Scientist: A proline in the target's C-terminal tail has side chains from both CDR1 and CDR2 of this nanobody gathered around it. The target is an integration host factor-like helix-two turn-helix domain-containing protein from an unclassified Pseudonocardia.

Target sequence: MALPHLAANERAAALDKALAARRERAAVKARLRRSETSVEDVLNQAQTNDALQQIKVVELLLALPNFGNHRATALMQRLRIAPNRRIRGLGRRQREALRIEYPRP

Starting nanobody, numbered sequentially along the chain: EVQLQESGGGLVQAGGSLRLSCAASGSTSNIWLMGWYRQAPGKQREVVAVIQRDGTTKYVDSVKGRFTISRDNAKNTVYLQMNSLKPEDTAVYYCNVLFLYGIPEQEWGKGTLVTVSS

A model of the two together, with the target as the first chain:
């Protein structure tokens, strides 16, 4: 089995990538909170960004200013998005609806 | 408080046209995004079209080229011109407004029925 014998530099590189991905997701959520980006922009960027694909949809919505748990729950129920769904797991119609309903200002 | 009043629904034959209107009244200065949604029997409510204060529009693919959304910011009224109507467009159409600040974050109209017969 190859995995137990990974070289130390390979393990360090994997950790660096994971930490960078976490920082990038946090930065995107912070920009949403400050109204510096939009749900539409994040969904578009995620098409080519695996770190963003991992963001939970509920976390994306709650990062928006004045978007509370009640509104997030109601929206996800209407679009039939499971509570733990990540951006990568959104269907085509769900993505289309979110882009239309939460456009770039 | 904002109140929404839809009008313009009715029965029309396939290929026909209808124009929906939705007037917003009350504390309307905070309205940023206006839109139309629809709900067919047994289906989820879905977005049809939205329009921003600056006039920027977006449409769901199934209505592009047939429907046109517009707004009159002075009257806080949004319109949906529906051309080349199909039986699958049959639904209750709801007006929606999204507020820039405050609570509630949005308001819904009571809906207007559009029936397209074949």
């Amino acid at each position: 089995m190859a995995l137990p014998h990974l070289a130390a530099n390979e393990r360090a590189a994997a950790l660096d990538k994971a930490l960078a991905a976490r920082r990038e997701r946090a930065a995107v959520k912070a920009r949403l909170r400050r109204s510096e980006t939009s749900v539409e922009d994040v969904l578009n960027q995620a098409q080519t960004n695996d770190a963003l694909q991992q963001i939970k949809v509920v976390e994306l919505l709650l990062a928006l200013p004045n978007f509370g748990n009640h509104r997030a729950t109601a929206l996800m129920q209407r679009l039939r998005i499971a509570p733990n769904r990540r951006i990568r797991g959104l269907g085509r119609r769900q993505r289309e609806a979110l882009r239309i309903e939460y456009p770039r200002p | 408080e904002v109140q929404l009043q839809e009008s313009g629904g009715g029965l029309v034959q396939a290929g026909g046209s209808l124009r929906l209107s939705c007037a917003a009244s009350g504390s309307t200065s905070n309205i940023w995004l206006m839109g139309w949604y629809r709900q067919a029997p047994g289906k989820q409510r879905e977005v049809v079209a939205v329009i921003q204060r600056d006039g920027t529009t977006k449409y769901v693919d199934s209505v592009k080229g047939r429907f046109t959304i517009s707004r009159d910011n002075a009257k806080n009224t949004v319109y949906l011109q529906m051309n080349s109507l199909k039986p699958e467009d049959t639904a209750v159409y709801y007006c929606n407004v999204l507020f820039l600040y405050g609570i509630p974050e949005q308001e819904w109209g009571k809906g207007t029925l559009v029936t397209v017969s074949s």

Colleague: That proline is target P103, met by binder W32, L33, Q52 and K58. Nearby, the framework covers target A97, I100 and E101, while CDR3 reaches target N66 and R71. All structures and effects here come from prediction, and none from binding measurements.

Scientist: With that design as the baseline, what does V50I+Q52Y+Y59H+Q106I do?

Colleague: In CDR2, V50 rests on target I100, Q52 meets target P103 and hydrogen-bonds to the R104 backbone, and Y59 grazes target E96 and I100. In CDR3, Q106 grazes target R71. The candidate is predicted to be very damaging, with no reliable pose. Crowding in CDR2 is possible, but no substitution can be singled out.

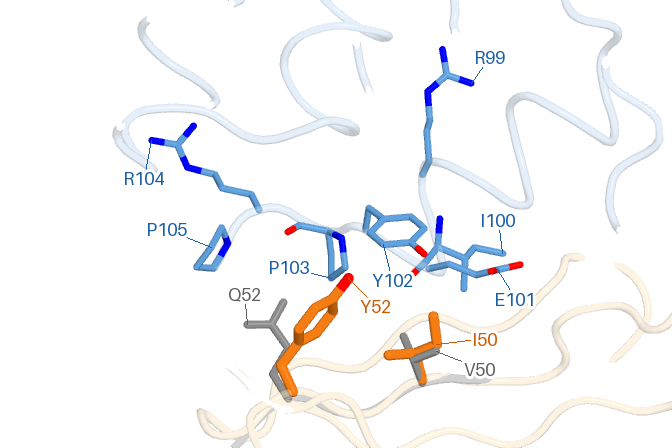
Q52Y and V50I overlaid on the earlier pose near target I100, P103 and R104, with old side chains gray, new ones orange and target residues blue. These views use one predicted model apiece and draw its polar contacts as dashes; some don't hold up in repeat predictions, and the text doesn't count them.

Scientist: How about T56R+G102N+I103P+Q106E?

Colleague: T56 in CDR2 and I103 in CDR3 have no lasting contact, while G102 and Q106 skim target N66 and R71, respectively. This combination is expected to enhance affinity greatly and becomes the baseline. R56 hydrogen-bonds to the backbone of target R104 and P105, and framework R45 gains a backbone hydrogen bond to target R78. The new CDR3 residues touch only lightly, so arginine's reach is a plausible contributor, though not isolated here.

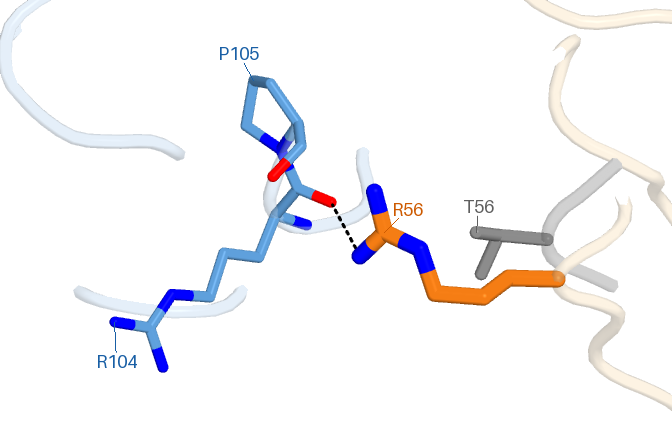
T56R beside target R104 and P105.

Scientist: And changing that new proline with P103A?

Colleague: Binder P103 only brushes target N66. Alanine is predicted to be advantageous and is carried forward. It settles against N66, perhaps because removing the ring frees the loop to fit more closely.

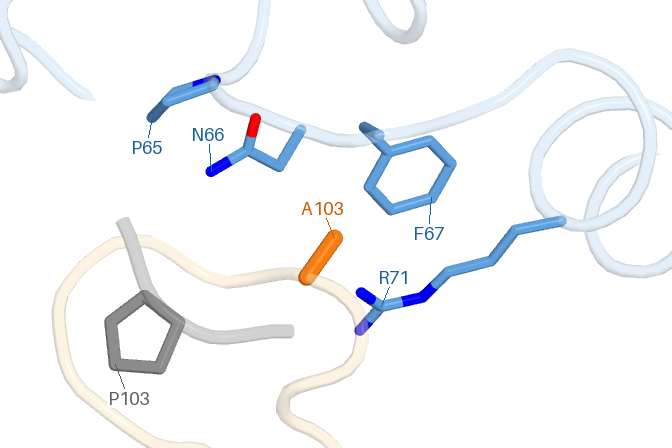
P103A near target N66, F67 and R71, with the old binder overlaid on the new pose.

Scientist: What follows from L33F+Y59F+Y101P+E106L?

Colleague: L33 lies against target P103, Y59 skims target E96 and I100, Y101 in CDR3 rests on target S35, and E106 now forms a salt bridge with target R71. A sharp reduction in affinity is expected. F33 adds contact with target E101 and P101 meets target P105, but L106 loses R71, and the hydrogen bond from binder Y37 to target E101 disappears. The larger ring at 33 or the stiffer CDR3 may disturb the fit.

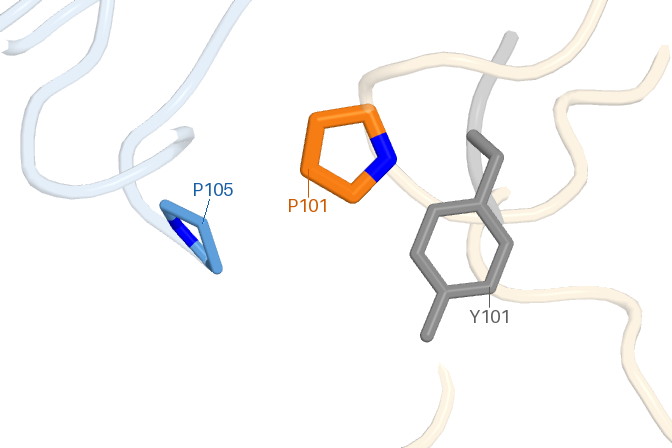
Y101P beside target P105, with the old binder overlaid on the new pose.

Scientist: What does P104A do in CDR3?

Colleague: Binder P104 has no persistent partner. The substitution is expected to enhance affinity and joins the baseline. A104 contacts target F67 and its backbone hydrogen-bonds to target R71, while binder Q52 and L98 gain target P105 and Y102, respectively, and Y101 leaves S35. Again, removing a proline probably lets the loop adapt.

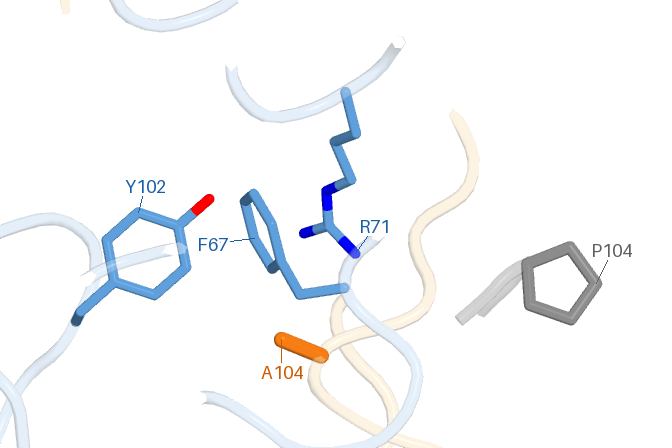
P104A near target F67, R71 and Y102.

Scientist: How does E106D compare?

Colleague: E106 lies along target R71 and pairs with its charge. Aspartate is predicted to be damaging. The salt bridge survives, but the packing against R71 goes, as do the contacts of binder A104 with F67 and Q52 with P105. The shorter acid may pull the loop out of place to reach its partner.

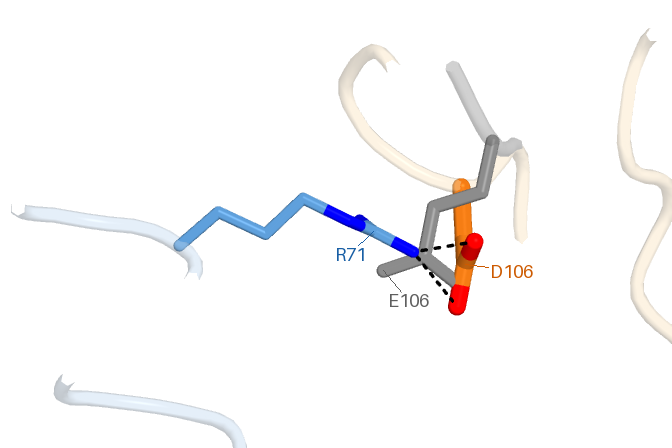
E106D beside target R71.

Scientist: What about L33T+A104N?

Colleague: L33 covers target P103, and A104 holds target F67 and R71. Together these are expected to reduce affinity severely, and no dependable pose emerges. Both put polar groups at nonpolar contacts, so either could be responsible. The baseline stays.

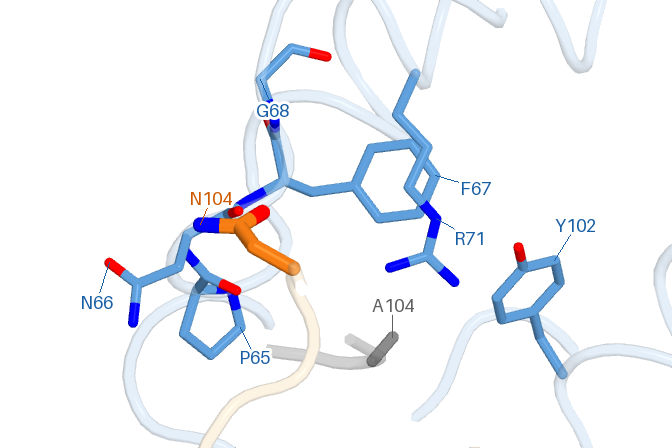
A104N overlaid on the earlier pose near target N66, F67 and R71.

Scientist: What happens with R56V?

Colleague: R56 hydrogen-bonds to the backbone of target R104 and P105. Valine is predicted to be highly damaging. It makes no lasting contact, and binder A104 loses F67, although Y101 regains S35. Like the original threonine, valine seems too short to reach the tail, which supports a real role for arginine.

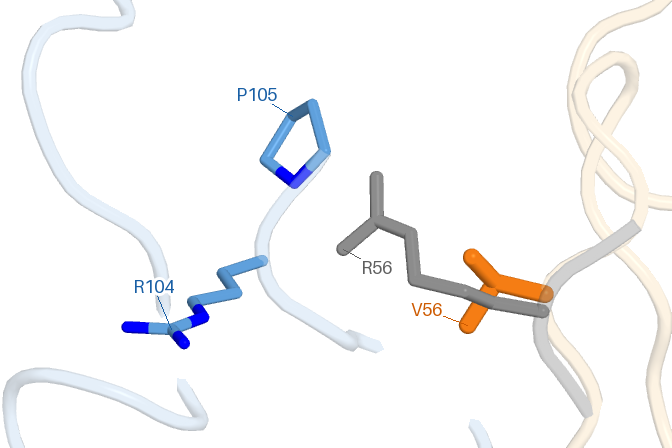
R56V near target R104 and P105.

Scientist: And K58Y, also in CDR2?

Colleague: K58 forms a salt bridge with target E40 and lays its chain across target I100 and P103. Affinity is expected to drop steeply, with no trustworthy pose to inspect. The charge is lost, but a broad, rigid ring may also simply not fit where a flexible chain does.

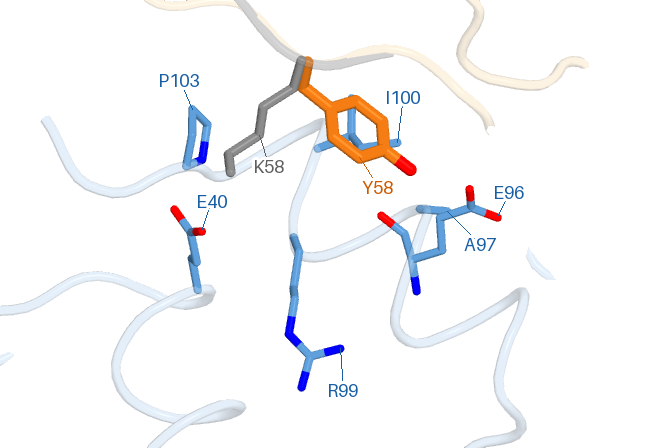
K58Y overlaid on the earlier pose near target E40, I100 and P103.

Scientist: How does L33P+N102G fare?

Colleague: L33 sits against target P103, while binder N102 lightly touches target P65 and N66. The prediction is a very damaging change. The pose shifts, P33 has no stable contact, G102 merely grazes target R71, and binder W32 loses target P103. Proline may distort CDR1, though glycine could also loosen CDR3.

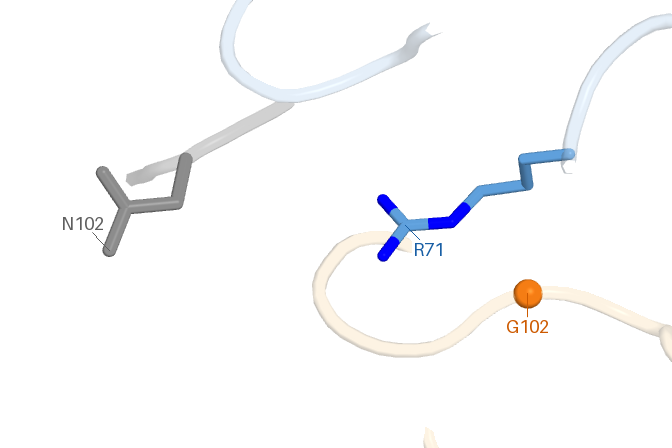
N102G near target R71, with the old binder overlaid on the new pose.

Scientist: What of L33R+V50L?

Colleague: These binder residues cover target P103 and I100, respectively. The pair is expected to reduce affinity substantially. R33 hydrogen-bonds to the backbone of target E101, and L50 touches both I100 and E101. Yet binder W32 loses P103, and the hydrogen bonds of R45 and Q52 disappear. The new contacts seem to come at the cost of the surrounding fit.

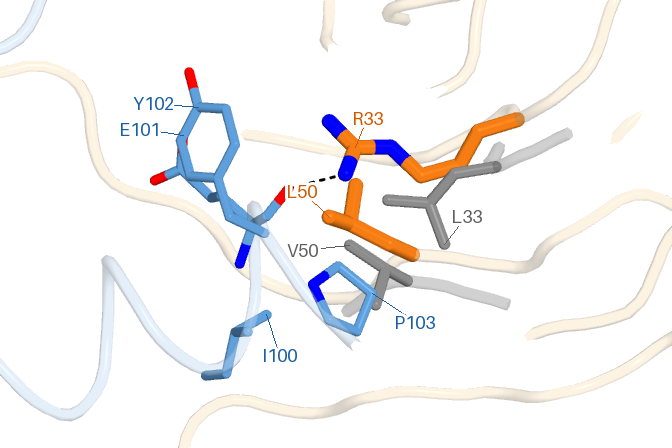
L33R and V50L near target I100, E101 and P103.

Scientist: What does L98K+F99E do in CDR3?

Colleague: L98 leans on target Y102, and F99 has no regular partner. This candidate is predicted to be advantageous and becomes the baseline. K98 keeps Y102 and adds a hydrogen bond to the target E101 backbone, while E99 stays unengaged. Binder N102 now hydrogen-bonds to N66, Y101 returns to S35, and A104 loses F67. Lysine plausibly suits a spot needing both a nonpolar stem and a donor tip, but the two substitutions are not separated.

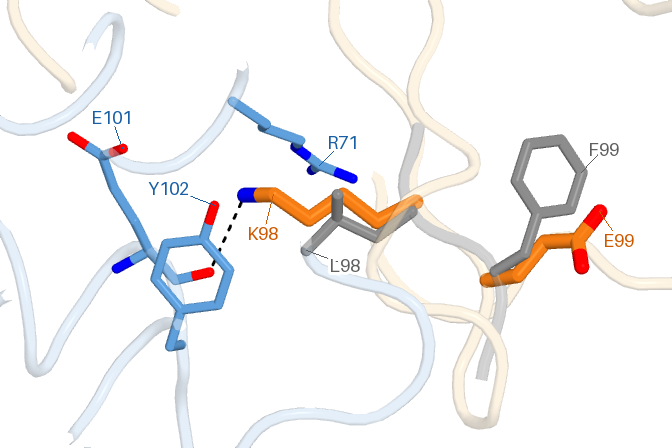
L98K and F99E near target R71, E101 and Y102.

Scientist: And K58L+Y59A?

Colleague: K58 still pairs with target E40 and covers target I100 and P103, while Y59 skims target E96 and I100. The pair is predicted to be tolerated, without a gain, so the baseline stands. L58 preserves the packing and A59 the light contact. Binder R56 trades its P105 hydrogen bond for a salt bridge with E40, which may compensate for the missing lysine.

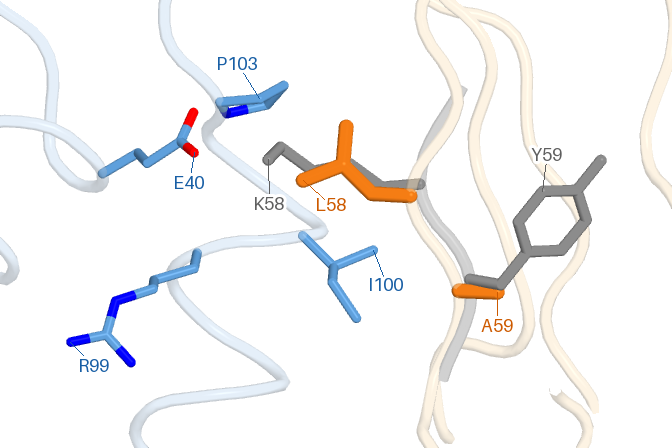
K58L and Y59A near target E40, I100 and P103.

Scientist: What about Q52N+K58F+Y59I+L100R?

Colleague: Q52 hydrogen-bonds to the target R104 backbone and, like binder L100, touches target P105. K58 and Y59 sit as just described. A large loss of affinity is expected, and no credible pose forms. A ring at 58 echoes K58Y, but the shorter donor at 52 or the charge at 100 could matter too.

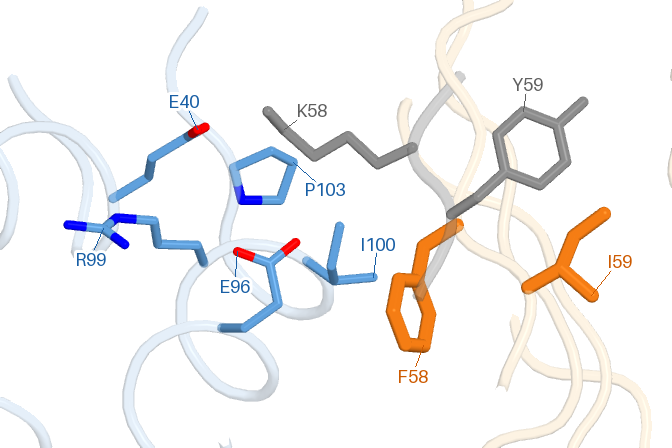
K58F and Y59I near target E40, E96, I100 and P103.

Scientist: How does L33N+K98Y+Y101Q+A103Y turn out?

Colleague: L33 meets target P103, K98 holds target E101 and Y102, and Y101 touches target S35. In this baseline, A103 contacts target F67 and its backbone hydrogen-bonds to R71. The candidate is predicted to be strongly damaging. Y103 spreads over target L64, P65, F67, R71 and Y102, Q101 keeps S35, and Y98 keeps only the hydrogen bond. However, N33 hardly reaches target P103 and binder W32 loses it. Extra CDR3 contact apparently cannot offset a weaker hold on the tail.

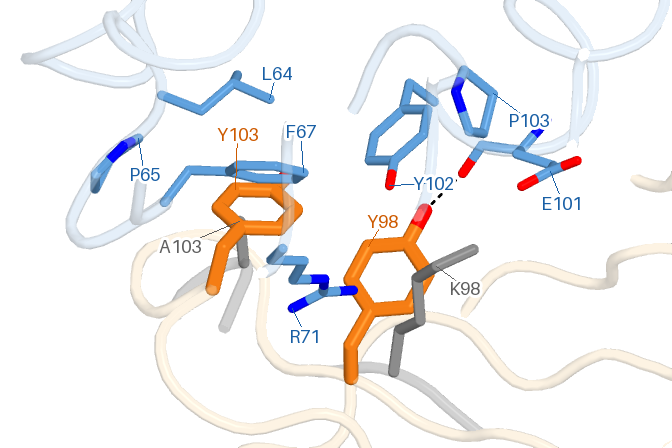
A103Y and K98Y near target P65, F67, R71, E101 and Y102.

Scientist: What does E106Q do?

Colleague: It removes the charge that pairs with target R71. Affinity is expected to stay about the same, and the baseline keeps E106. Q106 has no lasting contact, so the salt bridge appears dispensable. That suggests aspartate's problem is the geometry it imposes.

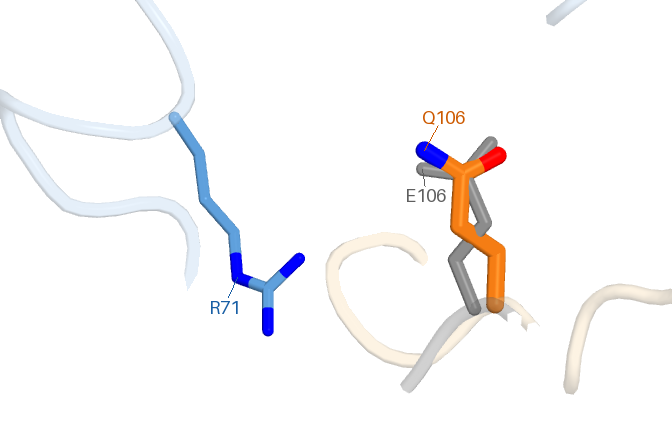
E106Q near target R71.

Scientist: And Y101N?

Colleague: Binder Y101 rests against target S35. Asparagine is predicted to be tolerated but is not adopted. It keeps that contact and adds a hydrogen bond to S35, so the ring seems unnecessary, and the new bond may only replace one to water.

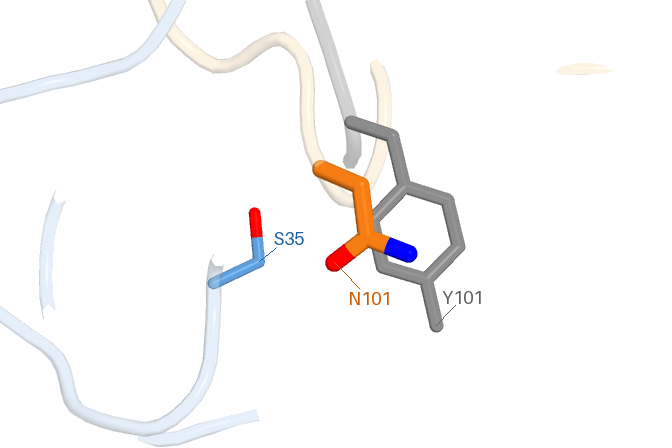
Y101N beside target S35.

Scientist: What about A103M?

Colleague: A103 touches target F67 and makes a backbone hydrogen bond to R71. The predicted effect is neutral, so alanine stays. M103 contacts target Y102 instead, and binder N102 lies closer against N66. This looks like an even exchange of contacts.

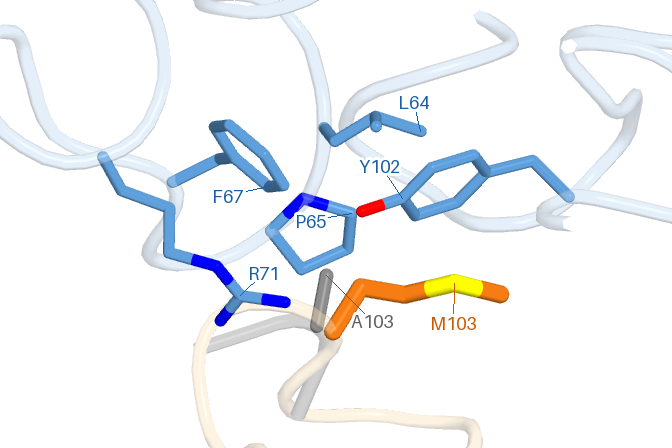
A103M near target F67, R71 and Y102.

Scientist: How does R56W+K58M+K98R+E106W do?

Colleague: R56 hydrogen-bonds to the target P105 backbone, K58 engages target E40, I100 and P103, K98 holds target E101 and Y102, and E106 pairs with target R71. This set is expected to reduce affinity drastically. The nanobody takes a different pose, with W56 on target L19 and R22, M58 on L15, R98 grazing L19 and W106 unengaged. Changing so many polar anchors together probably undoes the preference for the original site.

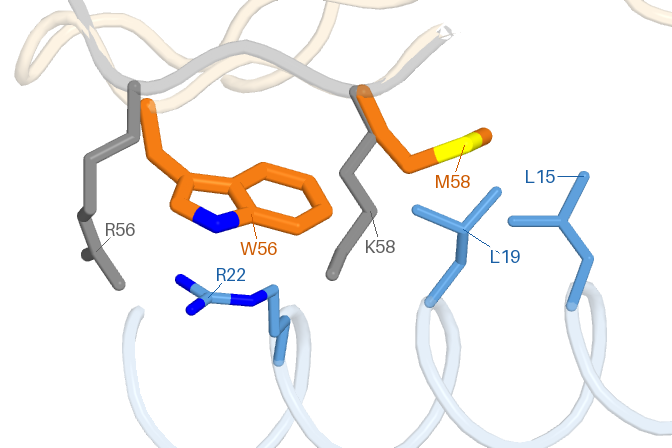
K58M and R56W near target L15, L19 and R22, with the old binder overlaid on the new pose.

Scientist: Which design comes out best overall?

Colleague: The baseline reached with L98K+F99E. Relative to the start it carries T56R+L98K+F99E+G102N+I103A+P104A+Q106E. It has a confidently predicted interface and is expected to have much higher affinity.

Its sequence: EVQLQESGGGLVQAGGSLRLSCAASGSTSNIWLMGWYRQAPGKQREVVAVIQRDGRTKYVDSVKGRFTISRDNAKNTVYLQMNSLKPEDTAVYYCNVKELYNAAEEEWGKGTLVTVSS

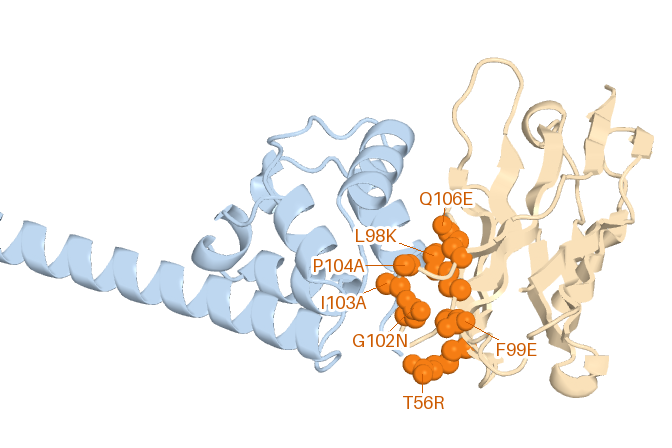
The whole final complex, with the target pale blue, the binder pale orange and side chains that differ from the start as orange spheres.

Scientist: So what does this target want from a binder?

Colleague: The predictions favor a close nonpolar fit around target I100, P103 and P105, supplied by binder W32, L33, V47, V50 and L100, with Y37 hydrogen-bonding to target E101. They also favor long donors that reach the tail's backbone: Q52, K98 and above all R56. Binder position 58 suits a nonaromatic chain, either lysine or, alongside Y59A, leucine. In CDR3, alanines at 103 and 104 let the backbone engage target R71, though methionine also serves at 103. Position 101 accepts tyrosine or asparagine, and 106 glutamate or glutamine.

The predictions argue against proline at binder 103 or 104, a short side chain at 56, an aromatic ring at 58 and aspartate at 106. Every candidate replacing L33 also fares much worse, though always with other substitutions present. Added contacts are no guarantee of a predicted gain, especially when the hold on the target's tail loosens.